# Minibinder edits against a bacterial stress-response A/B barrel protein

The target was a bacterial stress-response A/B barrel domain-containing protein.

Target sequence: MIRHIVLLTWTDDATDEQKAAVAKHLGELPAVIPQLRRYDLGSDLGLAAAGNSDFAIVAEFDSVADYEVYRDHPQHHAVINEHIVPIKAGRAAIQYEF

Starting binder: QWSEEERRRARRMLDNLYRSARRGEGLSPREAAMIYRAYRALRNEASREEVRRLLMEIVREFADA

Here is the predicted structure of the unmutated complex.
């Protein structure tokens, strides 16, 4: 299986409404991307004084090909361009086999 | 052929990608080259499909979620 993890950091001027829209619209993707075997989203709890990211995406796929369907999916790109990119300050990502 | 509104939308998406990339760790040479290629394609009135492909490649590599 393939696990895909993305950590995002928001700009200081990002509003609560903008952050909520990211979680909402990403959360709609499993209904239209059946290749998503698991899709966990969460905001950082604020337990560290500094250094943590703000938001996490954890997705699992049966194969690299299934991950690529998600990666290139038009509705995923729409969420990225309309909701994430405008408020993104940082990104780290990894894909690994398990 | 694509409409003026479609071209403005594509330009706005590219501007957002560029601005986002500058906020992070700064532009790597590869990221800058990909963004520059997309700006040039818009300036040279490249096809809708070519511009969309270039934008998707930037998102795929540097902004995917």
């Amino acid at each position: 299986m393939i696990r895909h993890i993305v950590l995002l950091t928001w700009t200081d001027d990002a509003t609560d409404e903008q952050k909520a829209a990211v979680a909402k619209h990403l959360g709609e993707l499993p209904a239209v991307i059946p290749q998503l075997r698991r899709y966990d989203l969460g905001s950082d709890l604020g337990l560290a004084a500094a250094g943590n990211s703000d938001f996490a995406i954890v997705a699992e796929f049966d194969s690299v090909a299934d991950y690529e369907v998600y990666r290139d999916h038009p509705q995923h790109h729409a969420v990225i361009n309309e909701h994430i990119v405008p408020i993104k300050a940082g990104r780290a990502a990894i894909q690994y086999e398990f | 052929q694509w409409s003026e509104e479609e071209r403005r939308r594509a330009r706005r998406m590219l501007d957002n990608l560029y601005r986002s990339a500058r906020r992070g760790e700064g532009l790597s040479p590869r990221e800058a080259a990909m963004i520059y290629r997309a700006y040039r394609a818009l300036r040279n009135e490249a096809s809708r499909e070519e511009v969309r492909r270039l934008l998707m490649e930037i998102v795929r590599e540097f902004a995917d979620a």

All structures and binding outcomes here are computational predictions, and none came from an assay.

## Helix 1, helix 3 and the C-terminal tail

Introduced together into the binder's helix 1, Arg9Lys and Ser20Gln gave a severely compromised predicted affinity. Arg9 had made no steady contact, whereas Ser20 had hydrogen-bonded to target Lys88. The mutant could not be placed reliably on the target. The longer glutamine may have crowded the site, though neither edit was tested alone. The starting design remained the incumbent.

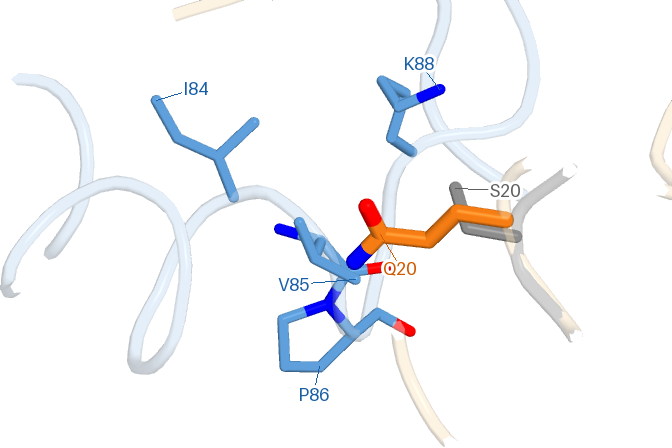
Ser20Gln laid onto the earlier design's pose near target Val85, Pro86 and Lys88, with the old side chain gray, the new one orange and target residues blue. The close-ups each come from a single predicted structure, whose polar contacts are dashed; only those that persist from model to model count as bonds in the text.

Following Val59Thr in helix 3 and Asp64Asn in the tail, predicted binding was greatly enhanced. Threonine kept valine's packing against target His77 and Ile80, and its hydroxyl added a hydrogen bond to Asn81. Asn64 traded a hydrogen bond to target Tyr67 for packing on Arg71 and a bond to its backbone, while still holding Arg91 through its own main chain. Either edit could have driven the gain, and both entered the incumbent.

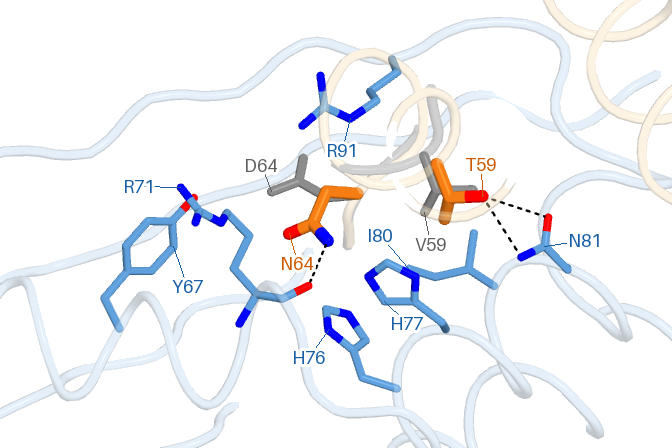
Asp64Asn and Val59Thr, with target Tyr67, Arg71, His77, Ile80, Asn81 and Arg91.

Against the incumbent, Leu17Phe, Ser20Thr and Arg60Asn were predicted to make a far poorer binder. Phe17 lay against target Val85 as leucine had. Thr20 touched target Lys88 but hydrogen-bonded to the Val85 backbone instead. In helix 3, Asn60 replaced the salt bridge to target Asp72 with hydrogen bonds to Asp72 and His77. Binder Arg23 also shifted its backbone partners and Thr59 lost its bond to target Asn81, so the damage may have been distributed.

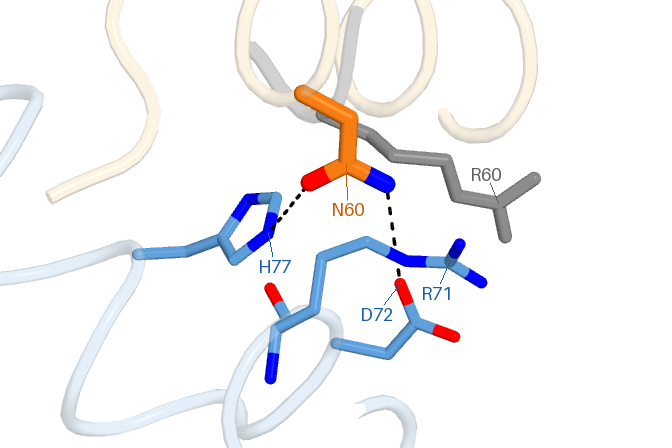
Arg60Asn beside target Arg71, Asp72 and His77.

Next came Arg23Glu in helix 1 and Ala63Pro in the tail. They badly hurt predicted binding, leaving no trustworthy model of the complex. Arg23 had rested on target Thr11 and hydrogen-bonded to the backbone of Val85 and Lys88. Glutamate cannot donate such bonds to carbonyl oxygens. Proline, replacing an alanine that only grazed the target, might also have distorted the tail.

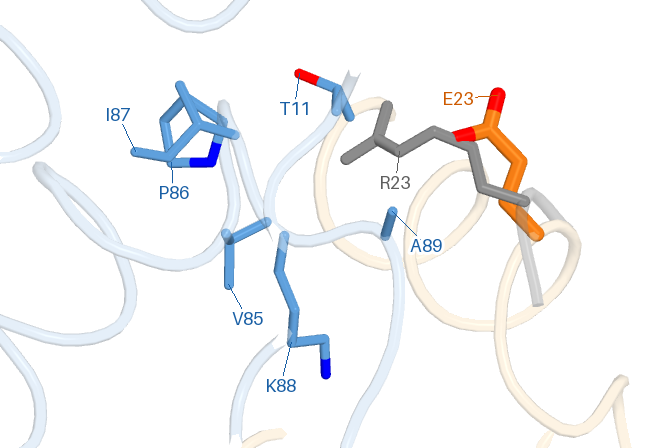
Arg23Glu beside target Thr11 and the stretch from Val85 to Ala89.

Looked at Ala63Tyr alone. Predicted call: reduced binding. The ring packed against target Ile80, Val85 and Lys88, which alanine had scarcely reached. However, binder Ser20 lost its hydrogen bond to Lys88, and Asn64 moved its bond from the target's Arg71 backbone to Tyr67. The added packing may not have repaid the disturbance around Lys88.

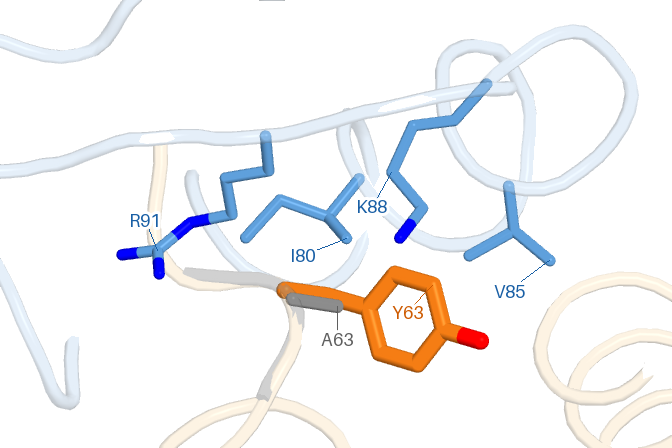
Ala63Tyr among target Ile80, Val85, Lys88 and Arg91.

Introduced into helix 1, Asn16Leu compromised the predicted affinity. Both side chains only brushed target Val85 and Pro86, so the extra hydrophobicity bought no real packing. Binder Arg23 gained contact with target Lys88 and Ala89, while Met56 came away from target His77. These shifts did not clearly explain the loss.

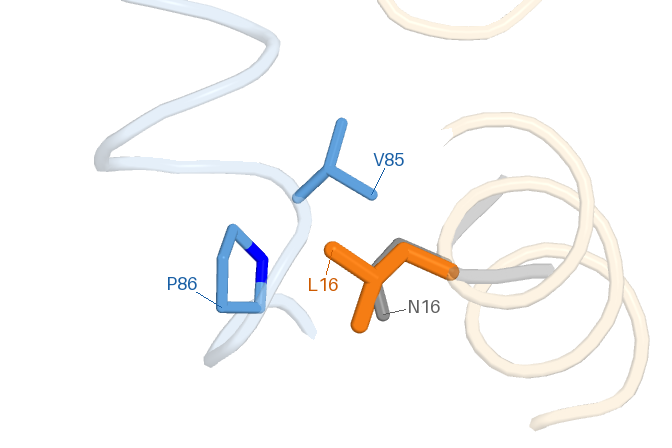
Asn16Leu near target Val85 and Pro86.

Following Arg60Ser and Ala65Met, modelled binding was reduced. Ser60 hydrogen-bonded to target Asp72, His77 and the Arg71 backbone, but could not form a salt bridge. Met65, the binder's last residue, kept the main-chain bonds to target His4 and Tyr70 and extended its packing from Ile80 to Leu8, Ile84, Lys88 and Arg91. The lost charge pair or a crowded terminus could have outweighed the new contacts.

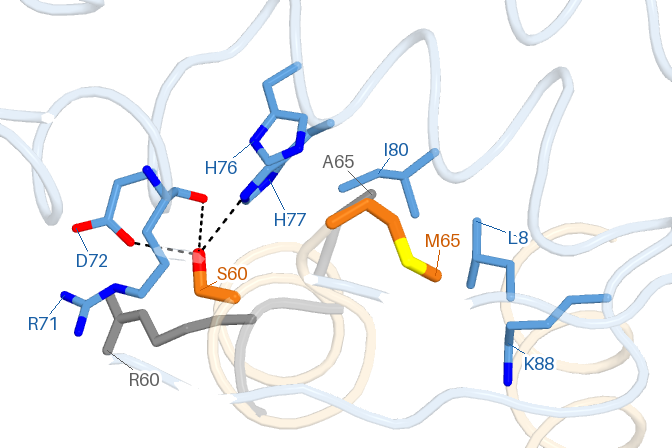
Ala65Met and Arg60Ser, with target Leu8, Arg71, Asp72, His77, Ile80 and Lys88.

## The target's loop at 85–88 and the region around Arg71

Against the incumbent, Arg23Trp was predicted to leave a much poorer binder. Tryptophan found no lasting contact, giving up arginine's packing on target Thr11 and its bonds to the Val85 and Lys88 backbone. This single edit showed that bulk was no substitute here. The loop probably suited a long, flexible side chain with several hydrogen-bond donors.

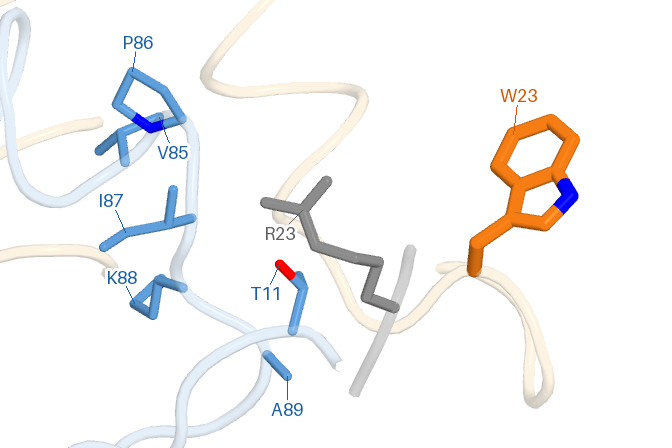
Arg23Trp beside target Thr11 and residues Val85 to Ala89.

The next mutant paired Ser20Glu with Asn64Trp. They sharply hurt predicted binding, and no dependable binding position emerged. Glutamate might in principle have paired with target Lys88, serine's partner, but it needs more room. Tryptophan put a large ring where asparagine had fitted against target Arg71. Crowding at either site was plausible.

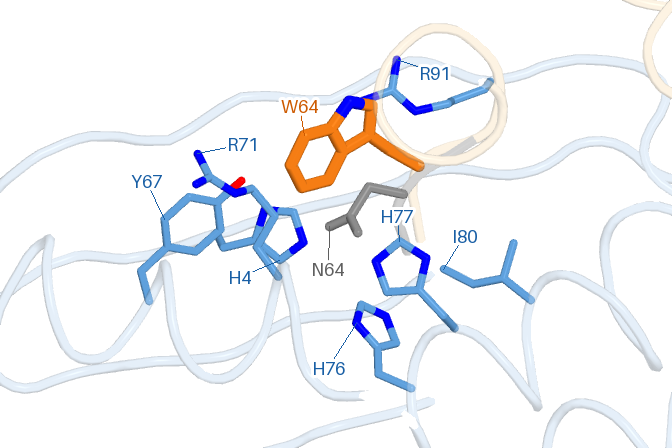
Asn64Trp among target Tyr67, Arg71, His76, Ile80 and Arg91.

Looked at Arg60Asp, Phe62Arg and Ala63Phe together. Predicted call: greatly reduced binding, with no reliable arrangement of the two chains. Asp60 would have put like charges where arginine had paired with target Asp72. Arg62, at the end of helix 3, added positive charge near target Lys88 and Arg91, which phenylalanine had only skimmed. Repulsion was a reasonable guess, and the effect of Phe63 could not be separated.

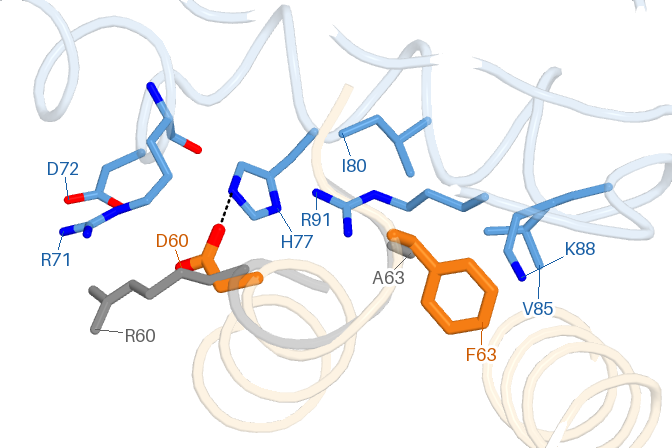
Arg60Asp and Ala63Phe, with target Arg71, Asp72, Val85, Lys88 and Arg91.

Introduced as a set, Met13Leu, Asn64Thr and Ala65Val compromised the computed affinity. In helix 1, Leu13 packed on target Asn81 just as methionine had. Thr64 retained the main-chain bond to target Arg91 but lost both contacts with Arg71. Val65 reached beyond target Ile80 to Val6, Leu8, Ile57 and Ile84, so a fuller hydrophobic pocket again came without an overall benefit.

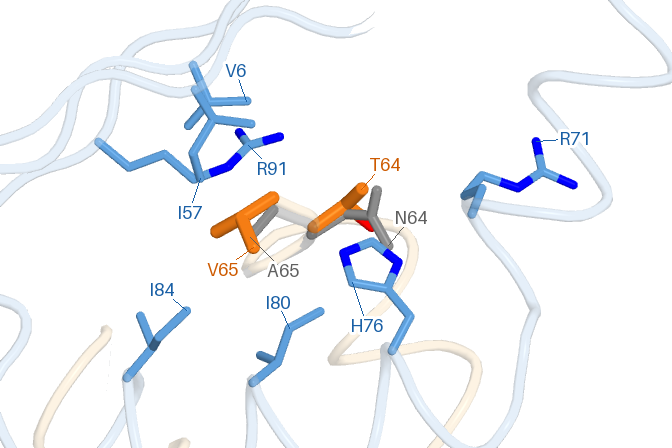
Ala65Val and Asn64Thr, with target Val6, Ile57, Arg71, Ile80, Ile84 and Arg91.

Following Arg60Met and Asn64Leu, predicted binding was reduced. Met60 packed against target Arg71 and His77, and Leu64 against Arg71 and His76. Binder Ala65 also picked up contacts with His76. The salt bridge to target Asp72 and the side-chain bond to the Arg71 backbone were gone, suggesting that hydrophobic contact was a poor exchange on this polar patch.

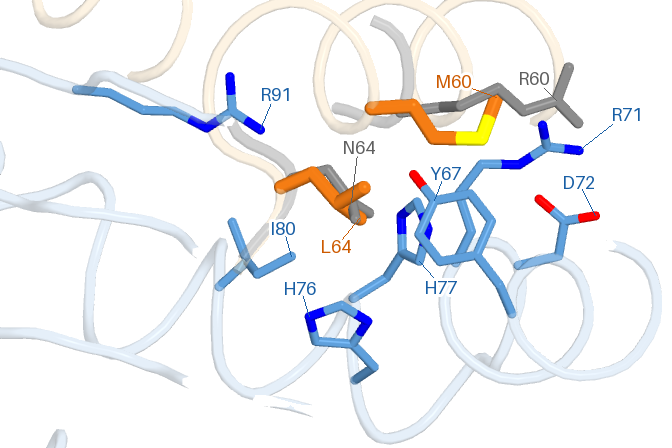
Asn64Leu and Arg60Met, with target Tyr67, Arg71, Asp72, His76 and His77.

Against the incumbent, Arg9Met, Ser20Arg and Phe62Arg were predicted to give a far poorer binder, whose placement was uncertain. Arg9 had had no regular partner on the target, and Phe62 only marginal ones. Arg20 replaced the small hydroxyl bonded to target Lys88 with a long cation, and Arg62 added another nearby. Both size and charge may have counted against them.

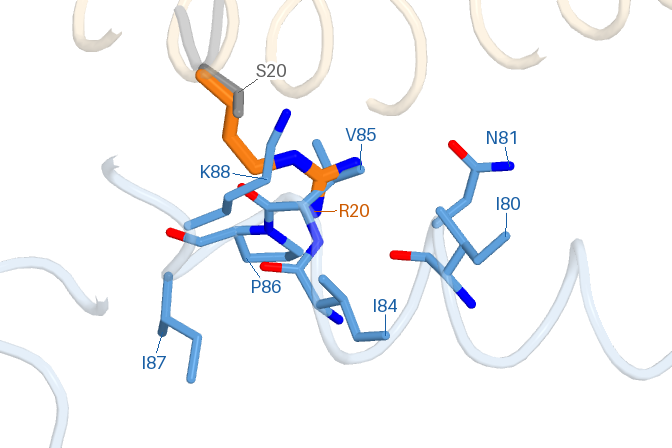
Ser20Arg laid onto the earlier design's pose, near target Ile84, Val85, Pro86 and Lys88.

## Packing around the target's His77, Asn81 and Val85

Then came Leu17Met, Met56Phe and Ala63Phe. Together they helped predicted binding and were carried into the incumbent. Met17 touched target Val85 more lightly than leucine had. In helix 3, Phe56 kept the packing on target His77 and added Asp72. Phe63 settled against target Val85 and Lys88 and, unlike the earlier tyrosine, left binder Ser20's hydrogen bond intact. Asn64 exchanged target Arg71 for Tyr67, so its Arg71 contacts were apparently dispensable. The rings may have supplied the gain, but no edit was isolated.

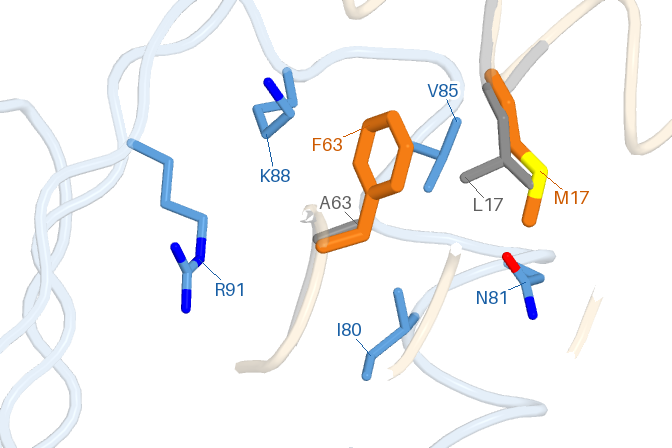
Ala63Phe and Leu17Met, with target Ile80, Asn81, Val85, Lys88 and Arg91.

Looked at Met13Leu on its own. Predicted call: enhanced binding, and the mutant became the incumbent. Both residues packed on target Asn81, so the contacts did not explain the difference. Leucine's lower flexibility may have helped. Its earlier showing had perhaps been masked by Asn64Thr and Ala65Val, although the background had also changed.

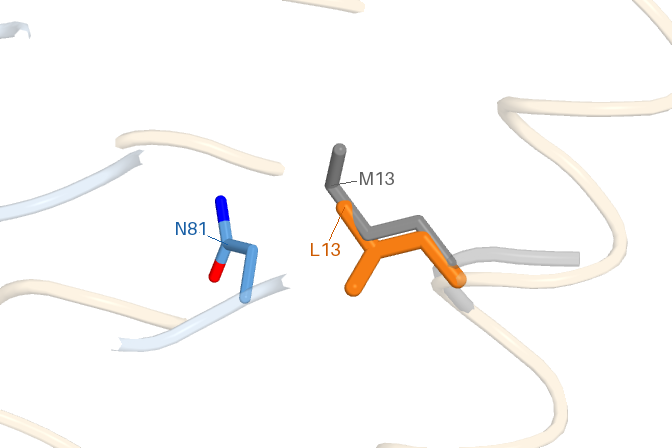
Met13Leu beside target Asn81.

Introduced together, Asn16Leu, Met17Gln and Ala65Val compromised the predicted affinity. Leu16 now packed on target Pro86, while Gln17, like methionine, made only glancing contact with Asn81 and Val85. Val65 again filled the pocket around target Val6, Leu8 and Ile57. Binder Arg60 lost its salt bridge to target Asp72, one possible cause, and Asn16Leu had already been unfavorable alone.

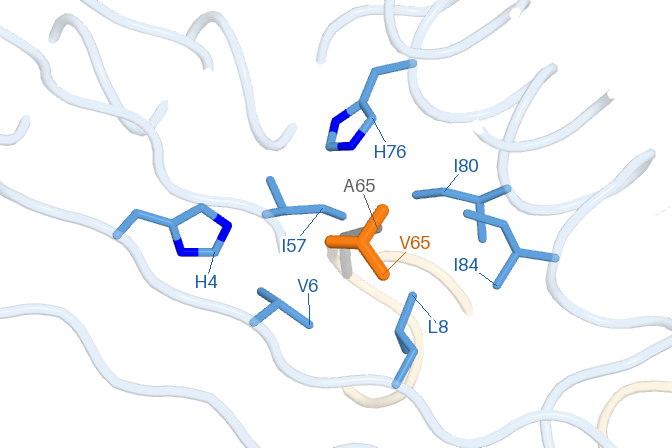
Ala65Val among target His4, Val6, Leu8, Ile57, Ile80 and Ile84.

Following Tyr18Val in helix 1, predicted binding was reduced. Neither residue held a steady contact with the target, so the interface offered no explanation. Valine is smaller and less suited to a helix, and may have weakened the binder's own fold.

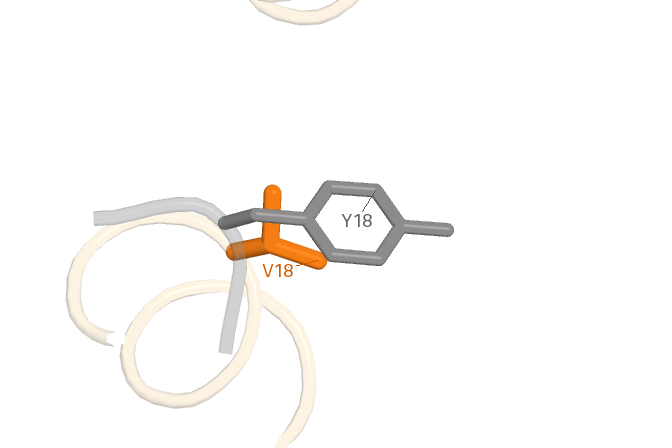
Tyr18Val, with no target residue close enough to be drawn.

## The resulting interface

The best design carried Met13Leu, Leu17Met, Met56Phe, Val59Thr, Ala63Phe and Asp64Asn. It was predicted to bind far better than the start, with a confidently modelled interface.

Final binder: QWSEEERRRARRLLDNMYRSARRGEGLSPREAAMIYRAYRALRNEASREEVRRLLFEITREFFNA

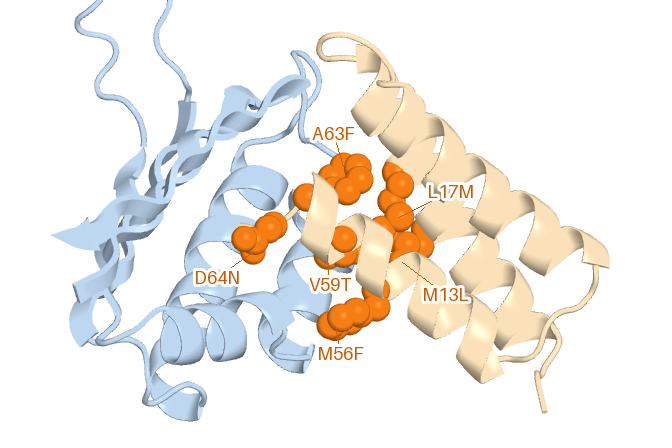
The whole final complex, with the target pale blue, the binder pale orange and side chains that differ from the start as orange spheres.

On binder helix 1, the predictions favored leucine at 13 against target Asn81, serine at 20 bonded to Lys88, and arginine at 23 reaching the loop backbone and Thr11. Arg23 had the most direct support. Every mutant with a larger residue at 20 fared far worse, though each carried other edits.

On helix 3, they favored phenylalanine at 56 over target Asp72 and His77, and threonine at 59, packing on His77 and Ile80 while bonding to Asn81. Arginine at 60, paired with target Asp72, was preferred despite the like charge of nearby Arg71, although its replacements were only tried in combination.

In the tail, they favored phenylalanine at 63 against target Val85 and Lys88, a neutral polar asparagine at 64, and a small alanine at 65. The main chain there supplied hydrogen bonds to target His4, Tyr70 and Arg91.

Single edits argued against Leu16, Val18, Trp23 and Tyr63 in the binder. Combined edits suggested avoiding acids at 23 and 60, extra positive charge near target Lys88, and larger residues at 65. Added packing tended to be favored when the polar links to target Lys88 and Asp72 survived.